# Nanobody replacements against a bacterial carrier domain

The starting design is a nanobody (VHH) set against a bacterial carrier domain-containing protein, of which the sequence below may be a single domain.

Target: MNREEVLKQLQSIFRDILKKDNVCIDESSTSKDVDGWDSLTHMQIIAQIEKHFGVRFNFREVIKFKNVGDLCSALLTKME

Starting design: EVQLVESGGGLVQPGGSLRLSCAASGVTGDIQIMGWFRQAPGKGREFVATHWIPFGEARTNYADSVKGRFTISRDNAGNSVYLQMNSLRAEDTAVYYCLFVISVDPTSYEGRNYWGQGTQVTVSS

Numbering is sequential along each chain and follows no antibody scheme. Every structure and effect on binding here is a model's prediction, presumably a fair guess but never a measurement.

In CDR1, the binder's D30 and Q32 rest against target F59, D30 forms a salt bridge with target R60, and I33 meets target S39 and M43. In CDR2, W52 covers the target's W37, D38, S39 and H42, while F55 lies between target W37, V62 and the loop from F65 to N67. Binder G56 makes backbone hydrogen bonds to the target, and E57 pairs with target K32. From CDR3, Y109 reaches the target helices bearing H42 and F59. Each mutant is made from, and compared with, the best design so far, called the working design.

## Y109G

Predicted binding is far weaker with Y109G. The CDR3 tyrosine hydrogen-bonds to target H42, lies against M43, I46, F59 and V62, and pairs its backbone with target F57. With glycine, the model cannot place the nanobody reliably, which suggests that this largely hydrophobic patch needs a side chain to fill it.

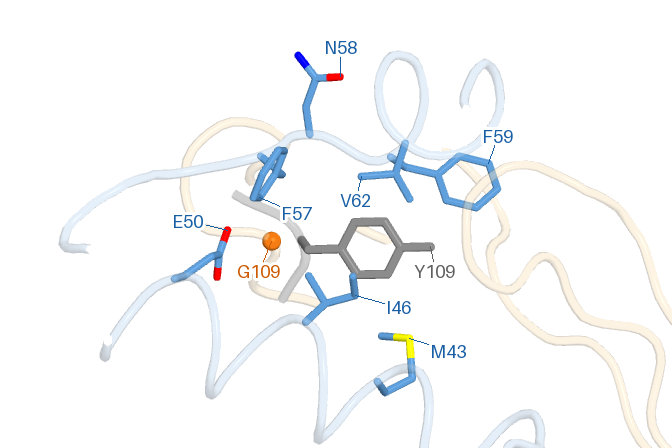
Y109G laid onto the earlier design's pose near target M43, I46, F59 and V62, with the old side chain gray, the new one orange and target residues blue. Each close-up shows one of several predicted models, with close polar atoms joined by dashes; a bond that most other predictions lack is treated as absent in the text.

## D30W

The D30W mutant scores below the working design. Tryptophan at this CDR1 position still touches target F59 and R60, but cannot keep the aspartate's salt bridge to R60. Binder I33 also loses contact with target M43. A large ring seems a poor substitute for the negative charge.

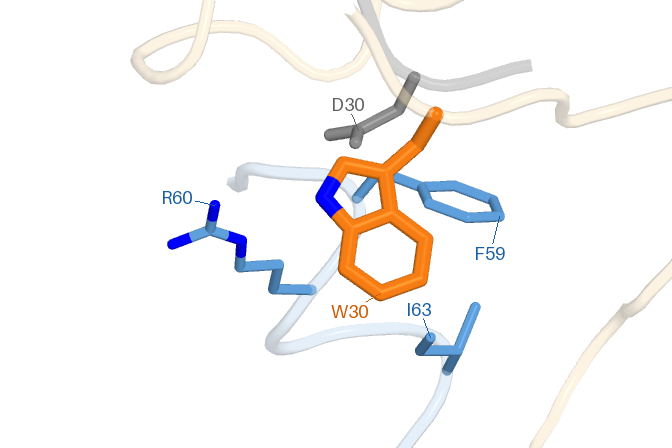
D30W beside target F59, R60 and I63.

## V101G

V101G is inferior by the score. This CDR3 valine only grazes target M43, and glycine makes no consistent contact, although binder T50 settles against target S39. The contacts hardly explain the decline; valine may help hold the loop in shape.

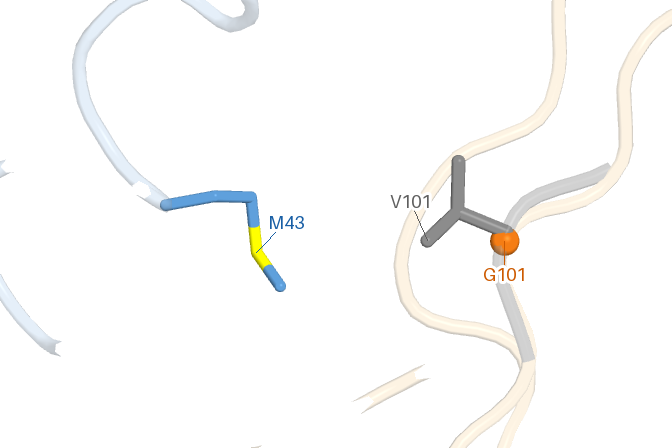
V101G near target M43.

## I53F + T107L

With I53F + T107L, predicted binding is essentially unchanged. In CDR2, isoleucine touches target F59 and I63, whereas phenylalanine keeps only F59. In CDR3, threonine brushes target F57, and leucine just skims R56 through N58. Binder I33 loses target S39. The added bulk brings no net benefit, so the starting design remains the working design.

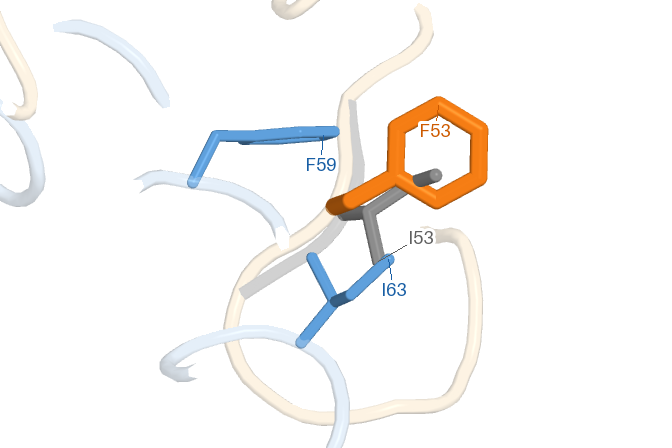
I53F beside target F59 and I63.

## D30N + S108H

D30N + S108H scores far below the working design. Asparagine stays against target F59 but loses R60 and the salt bridge. Histidine in CDR3, like the serine before it, makes only glancing contact around target F57 and N58. Binder Y109 gains contact with target F57, and I33 loses target S39. The missing charge fits the D30W result, but either replacement could be responsible.

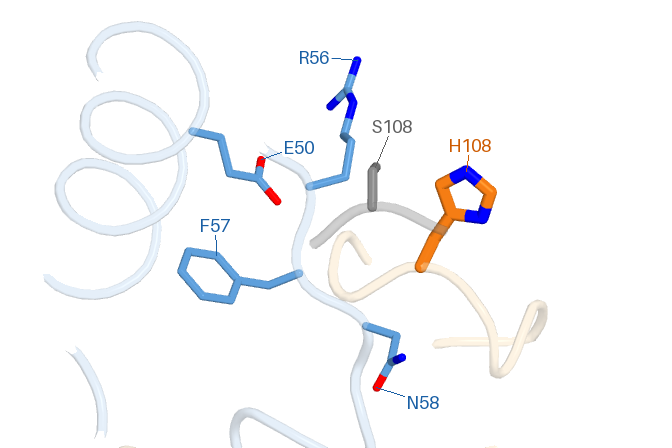
S108H near target E50, R56, F57 and N58.

## P54W

P54W makes predicted binding much weaker. The CDR2 proline sits against target S31, and with tryptophan there is no dependable binding arrangement. Proline is compact and restricts the backbone, so the replacement may both crowd the site and loosen the loop.

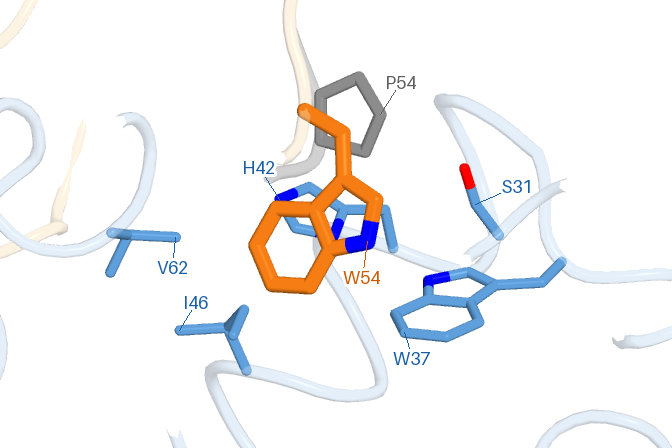
P54W among target S31, W37, H42, I46 and V62.

## G56D

The G56D mutant is superior by the score. Aspartate keeps the backbone hydrogen bonds that this CDR2 glycine makes with target I63 and F65, and adds contact with K66. No salt bridge appears, though an acid may suit the lysine's neighborhood. Binder F55 loses target V68 and L71, apparently at an affordable cost. G56D enters the working design.

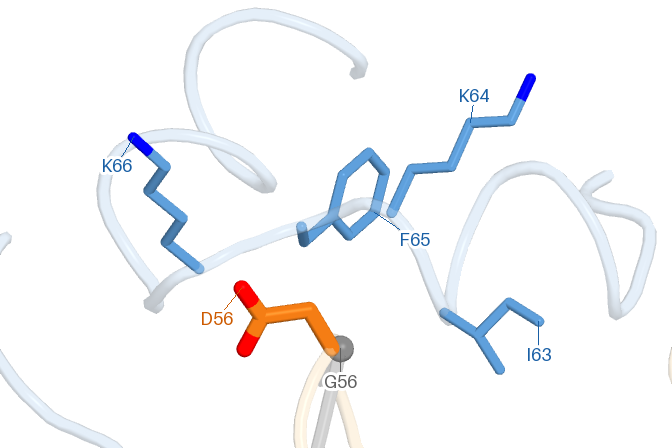
G56D beside target I63, K64, F65 and K66.

## D56S

Predicted binding is stronger again with D56S. Serine gives up the contact with target K66, keeps the backbone pairing, and adds a hydrogen bond to the backbone of target F65. Binder F55 regains target V68, and W52 reaches target S31. A short hydroxyl side chain seems well matched to this exposed backbone, and no negative charge is needed. S56 is carried forward.

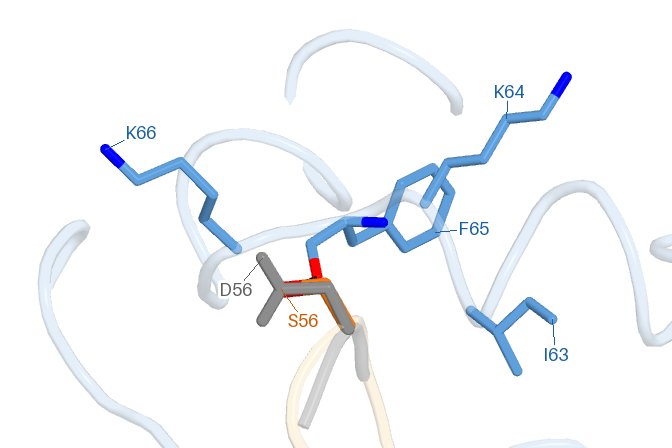
D56S beside target I63, K64, F65 and K66.

## R59Q

R59Q scores about level with the working design. The CDR2 arginine hydrogen-bonds to both the side chain and backbone of target S31 and leans on K32, while glutamine keeps only the K32 contact. Those bonds seem to add little net benefit, perhaps because water competes for them. The working design keeps R59.

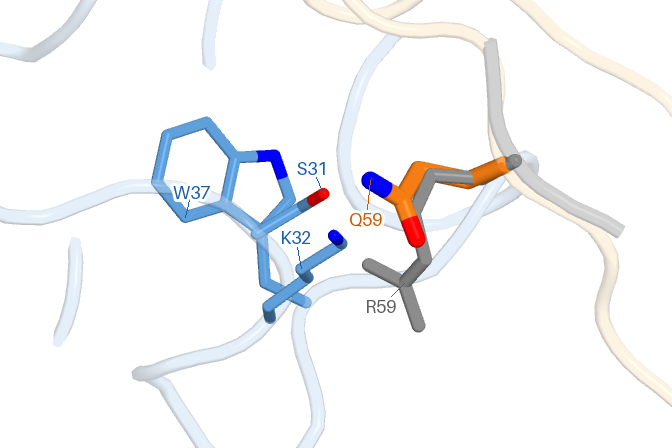
R59Q near target S31, K32 and W37.

## W52D

W52D is far inferior by the score. The CDR2 tryptophan spans target S31, W37, D38, S39 and H42, and without it the model finds no convincing placement. Aspartate removes a broad aromatic surface and would put a negative charge near target D38, both plausible penalties.

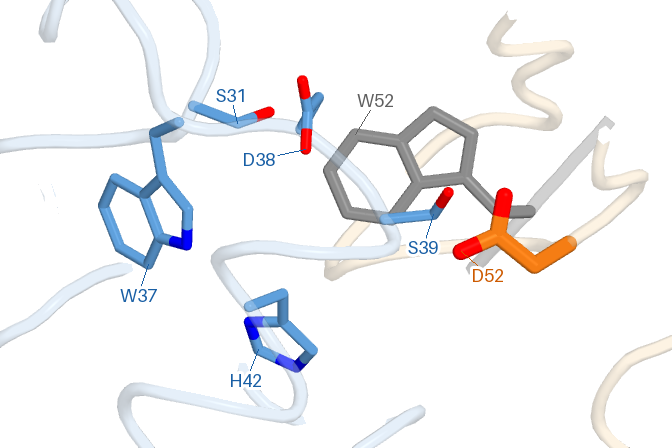
W52D among target S31, W37, D38, S39 and H42.

## T50I + G111A

T50I + G111A scores above the working design. Before and after, position 50 in CDR2 only brushes target S39, and position 111 in CDR3 only brushes target M43. Elsewhere, binder P54 gains contact with target H42, while I33 loses target S39 and W52 loses target S31. The benefit may be indirect, through a better-supported loop shape, and cannot be assigned to either replacement alone. Both join S56 in the working design.

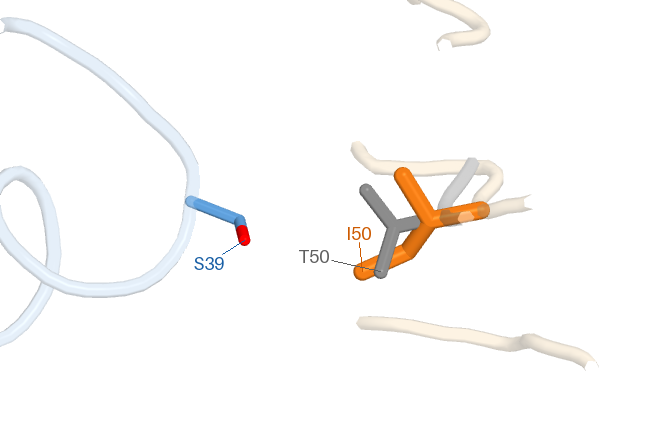
T50I near target S39.

## W52F + S56G

Predicted binding is much weaker for W52F + S56G. Phenylalanine holds target D38 and S39 but no longer reaches W37 or H42. Glycine keeps the backbone bond to target I63 and loses the bonds to F65. Binder Y109 also loses its packing against target H42, and new contacts from F55 to target L71 and R59 to target W37 do not compensate. Both CDR2 replacements trim the interface, so their shares of the loss are unknown.

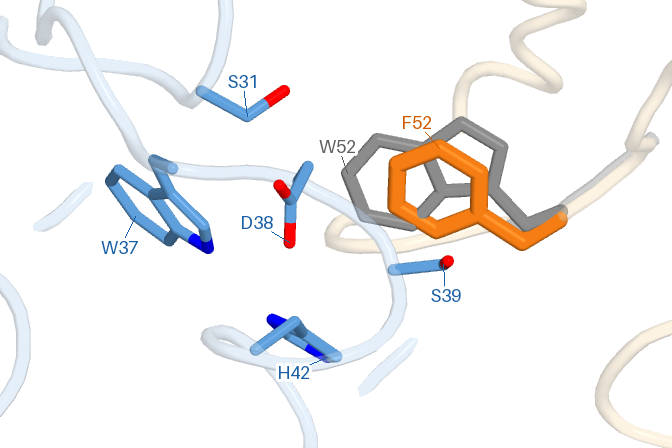
W52F among target S31, W37, D38, S39 and H42.

## P54I + S56M

The P54I + S56M mutant falls far below the working design by the score. Isoleucine touches target S31, W37 and H42, but lacks the backbone hydrogen bond that position 54 now makes to H42. Methionine spreads over target K64, F65 and K66 while losing the hydrogen bonds to F65. Binder I53 loses target F59, and R59 loses its bond to the backbone of target S31. Together, the bulkier side chains seem to disturb the fit of CDR2.

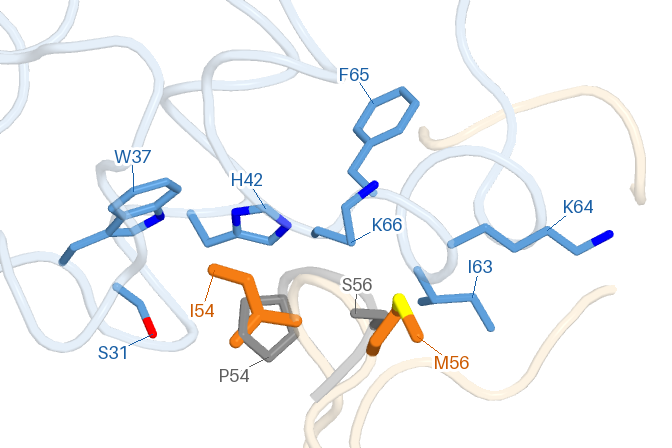
S56M and P54I near target S31, W37, H42 and I63 through K66.

## P54Q

P54Q also scores far below the working design. Glutamine adds hydrogen bonds to target S31 and contact with W37, but the backbone bond to target H42 disappears. Binder F55 gains target H42 and S108 bonds to target R56, while R59 loses the backbone of target S31 and Y109 loses target M43. Every substitute tried at position 54 is larger and less constrained than proline, suggesting that loop shape matters more here than extra contacts.

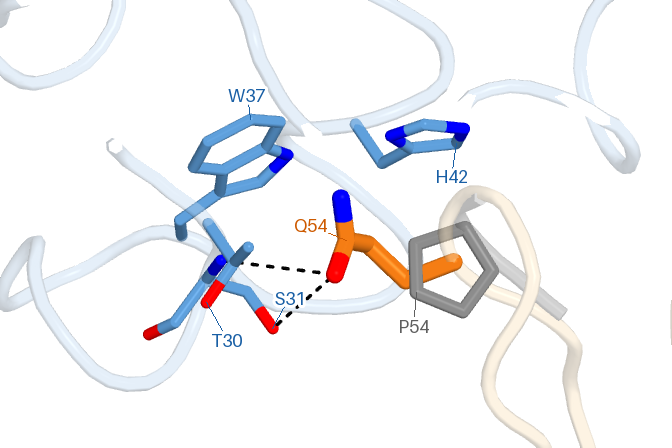
P54Q beside target T30, S31, W37 and H42.

## D30E

D30E leaves predicted binding about the same. Glutamate preserves the contacts with target F59 and R60, including the salt bridge. Set beside the tryptophan and asparagine mutants, this suggests that charge counts for more than exact length at this CDR1 position. D30 stays.

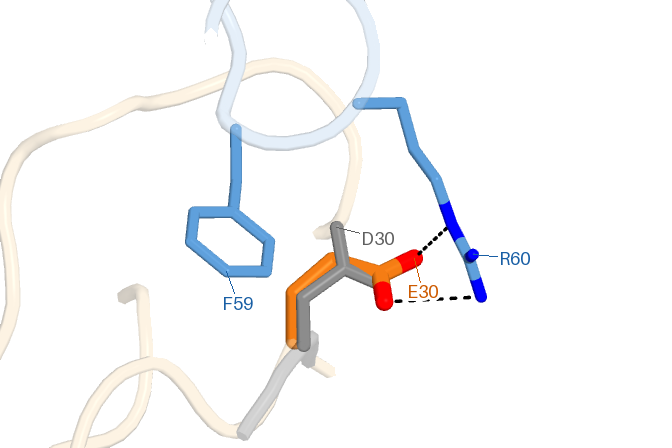
D30E beside target F59 and R60.

## Q32V + S108N

By the score, Q32V + S108N is far inferior. In the working design, the CDR1 glutamine rests on target F59, and the CDR3 serine lightly touches target F57 through F59. The mutant has no trustworthy placement, and such modest contacts do not explain so large a loss. Both mutants that enlarge S108 fare poorly, but each carries a second replacement.

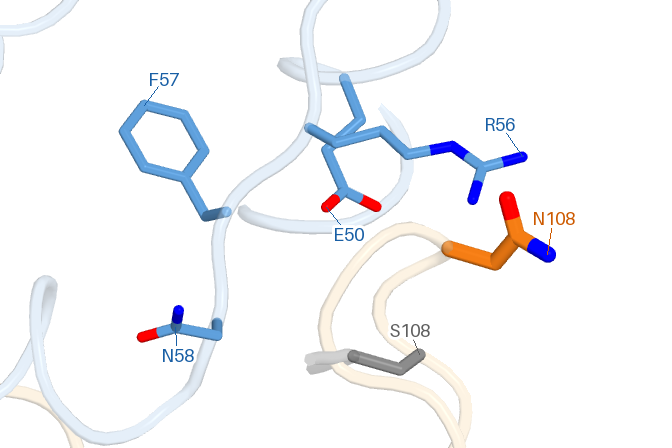
S108N laid onto the earlier design's pose near target E50, R56, F57 and N58.

## Y109M

Y109M gives much weaker predicted binding. The tyrosine's hydrogen bond to target H42 and its contacts with M43, I46, F59 and V62 give way to an uncertain pose. Methionine is hydrophobic but has neither ring nor hydroxyl. Taken with Y109G, this suggests that the patch needs tyrosine's shape, its hydrogen bond or both.

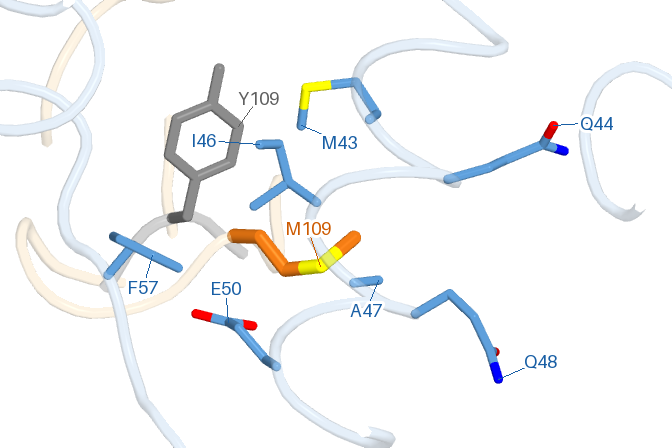
Y109M laid onto the earlier design's pose near target M43, I46, E50 and F57.

## F55P

The F55P mutant scores far below the working design. The CDR2 phenylalanine nestles among target W37, V62 and F65 through V68, and with proline the model settles on no reliable complex. Proline removes the aromatic ring and, directly after P54, may also distort the backbone that pairs with the target at position 56.

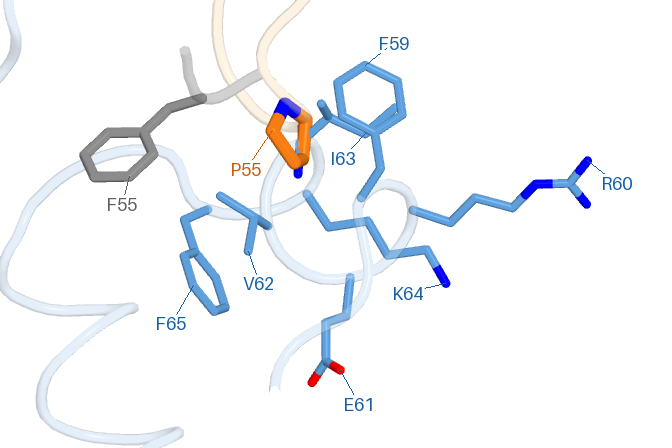
F55P laid onto the earlier design's pose near target F59 through F65.

## The final design and what the target favors

The best design overall carries T50I + G56S + G111A. Its predicted binding is far stronger than that of the starting design, and its interface is modelled with confidence.

Final design: EVQLVESGGGLVQPGGSLRLSCAASGVTGDIQIMGWFRQAPGKGREFVAIHWIPFSEARTNYADSVKGRFTISRDNAGNSVYLQMNSLRAEDTAVYYCLFVISVDPTSYEARNYWGQGTQVTVSS

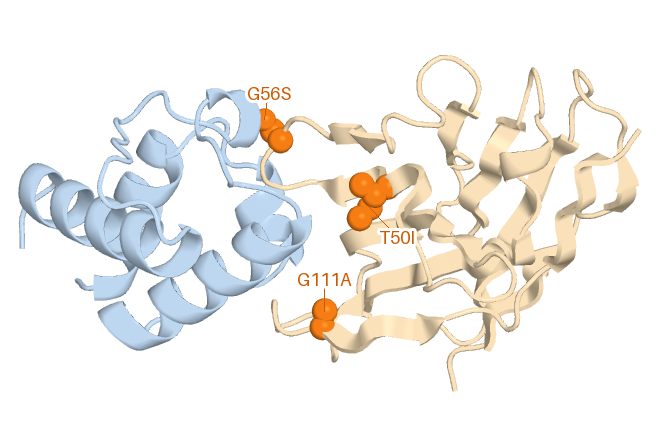
The whole final complex, with the target pale blue, the binder pale orange and side chains that differ from the start as orange spheres.

The predictions favor a binder anchored by aromatic side chains: W52 across target W37 through H42, F55 between target W37 and the V62 to V68 stretch, and Y109 on target M43, I46, F59 and V62 with a hydrogen bond to H42. In CDR2, they favor proline at 54 and a small hydrogen-bonding serine at 56, facing the backbone of target I63 and F65. In CDR1, they favor an acid at 30, either aspartate or glutamate, opposite target R60.

At the margins, the predictions favor keeping V101 and adopting I50 with A111, a pair tested only together. Binder position 59 tolerates glutamine, and 53 and 107 jointly accept larger hydrophobic residues, without gain. The changes to avoid are shrinking the aromatic anchors, replacing P54 and removing the charge at 30, with caution also warranted at Q32 and S108. Against this target, added contacts do not appear to make up for a disturbed CDR2 fit.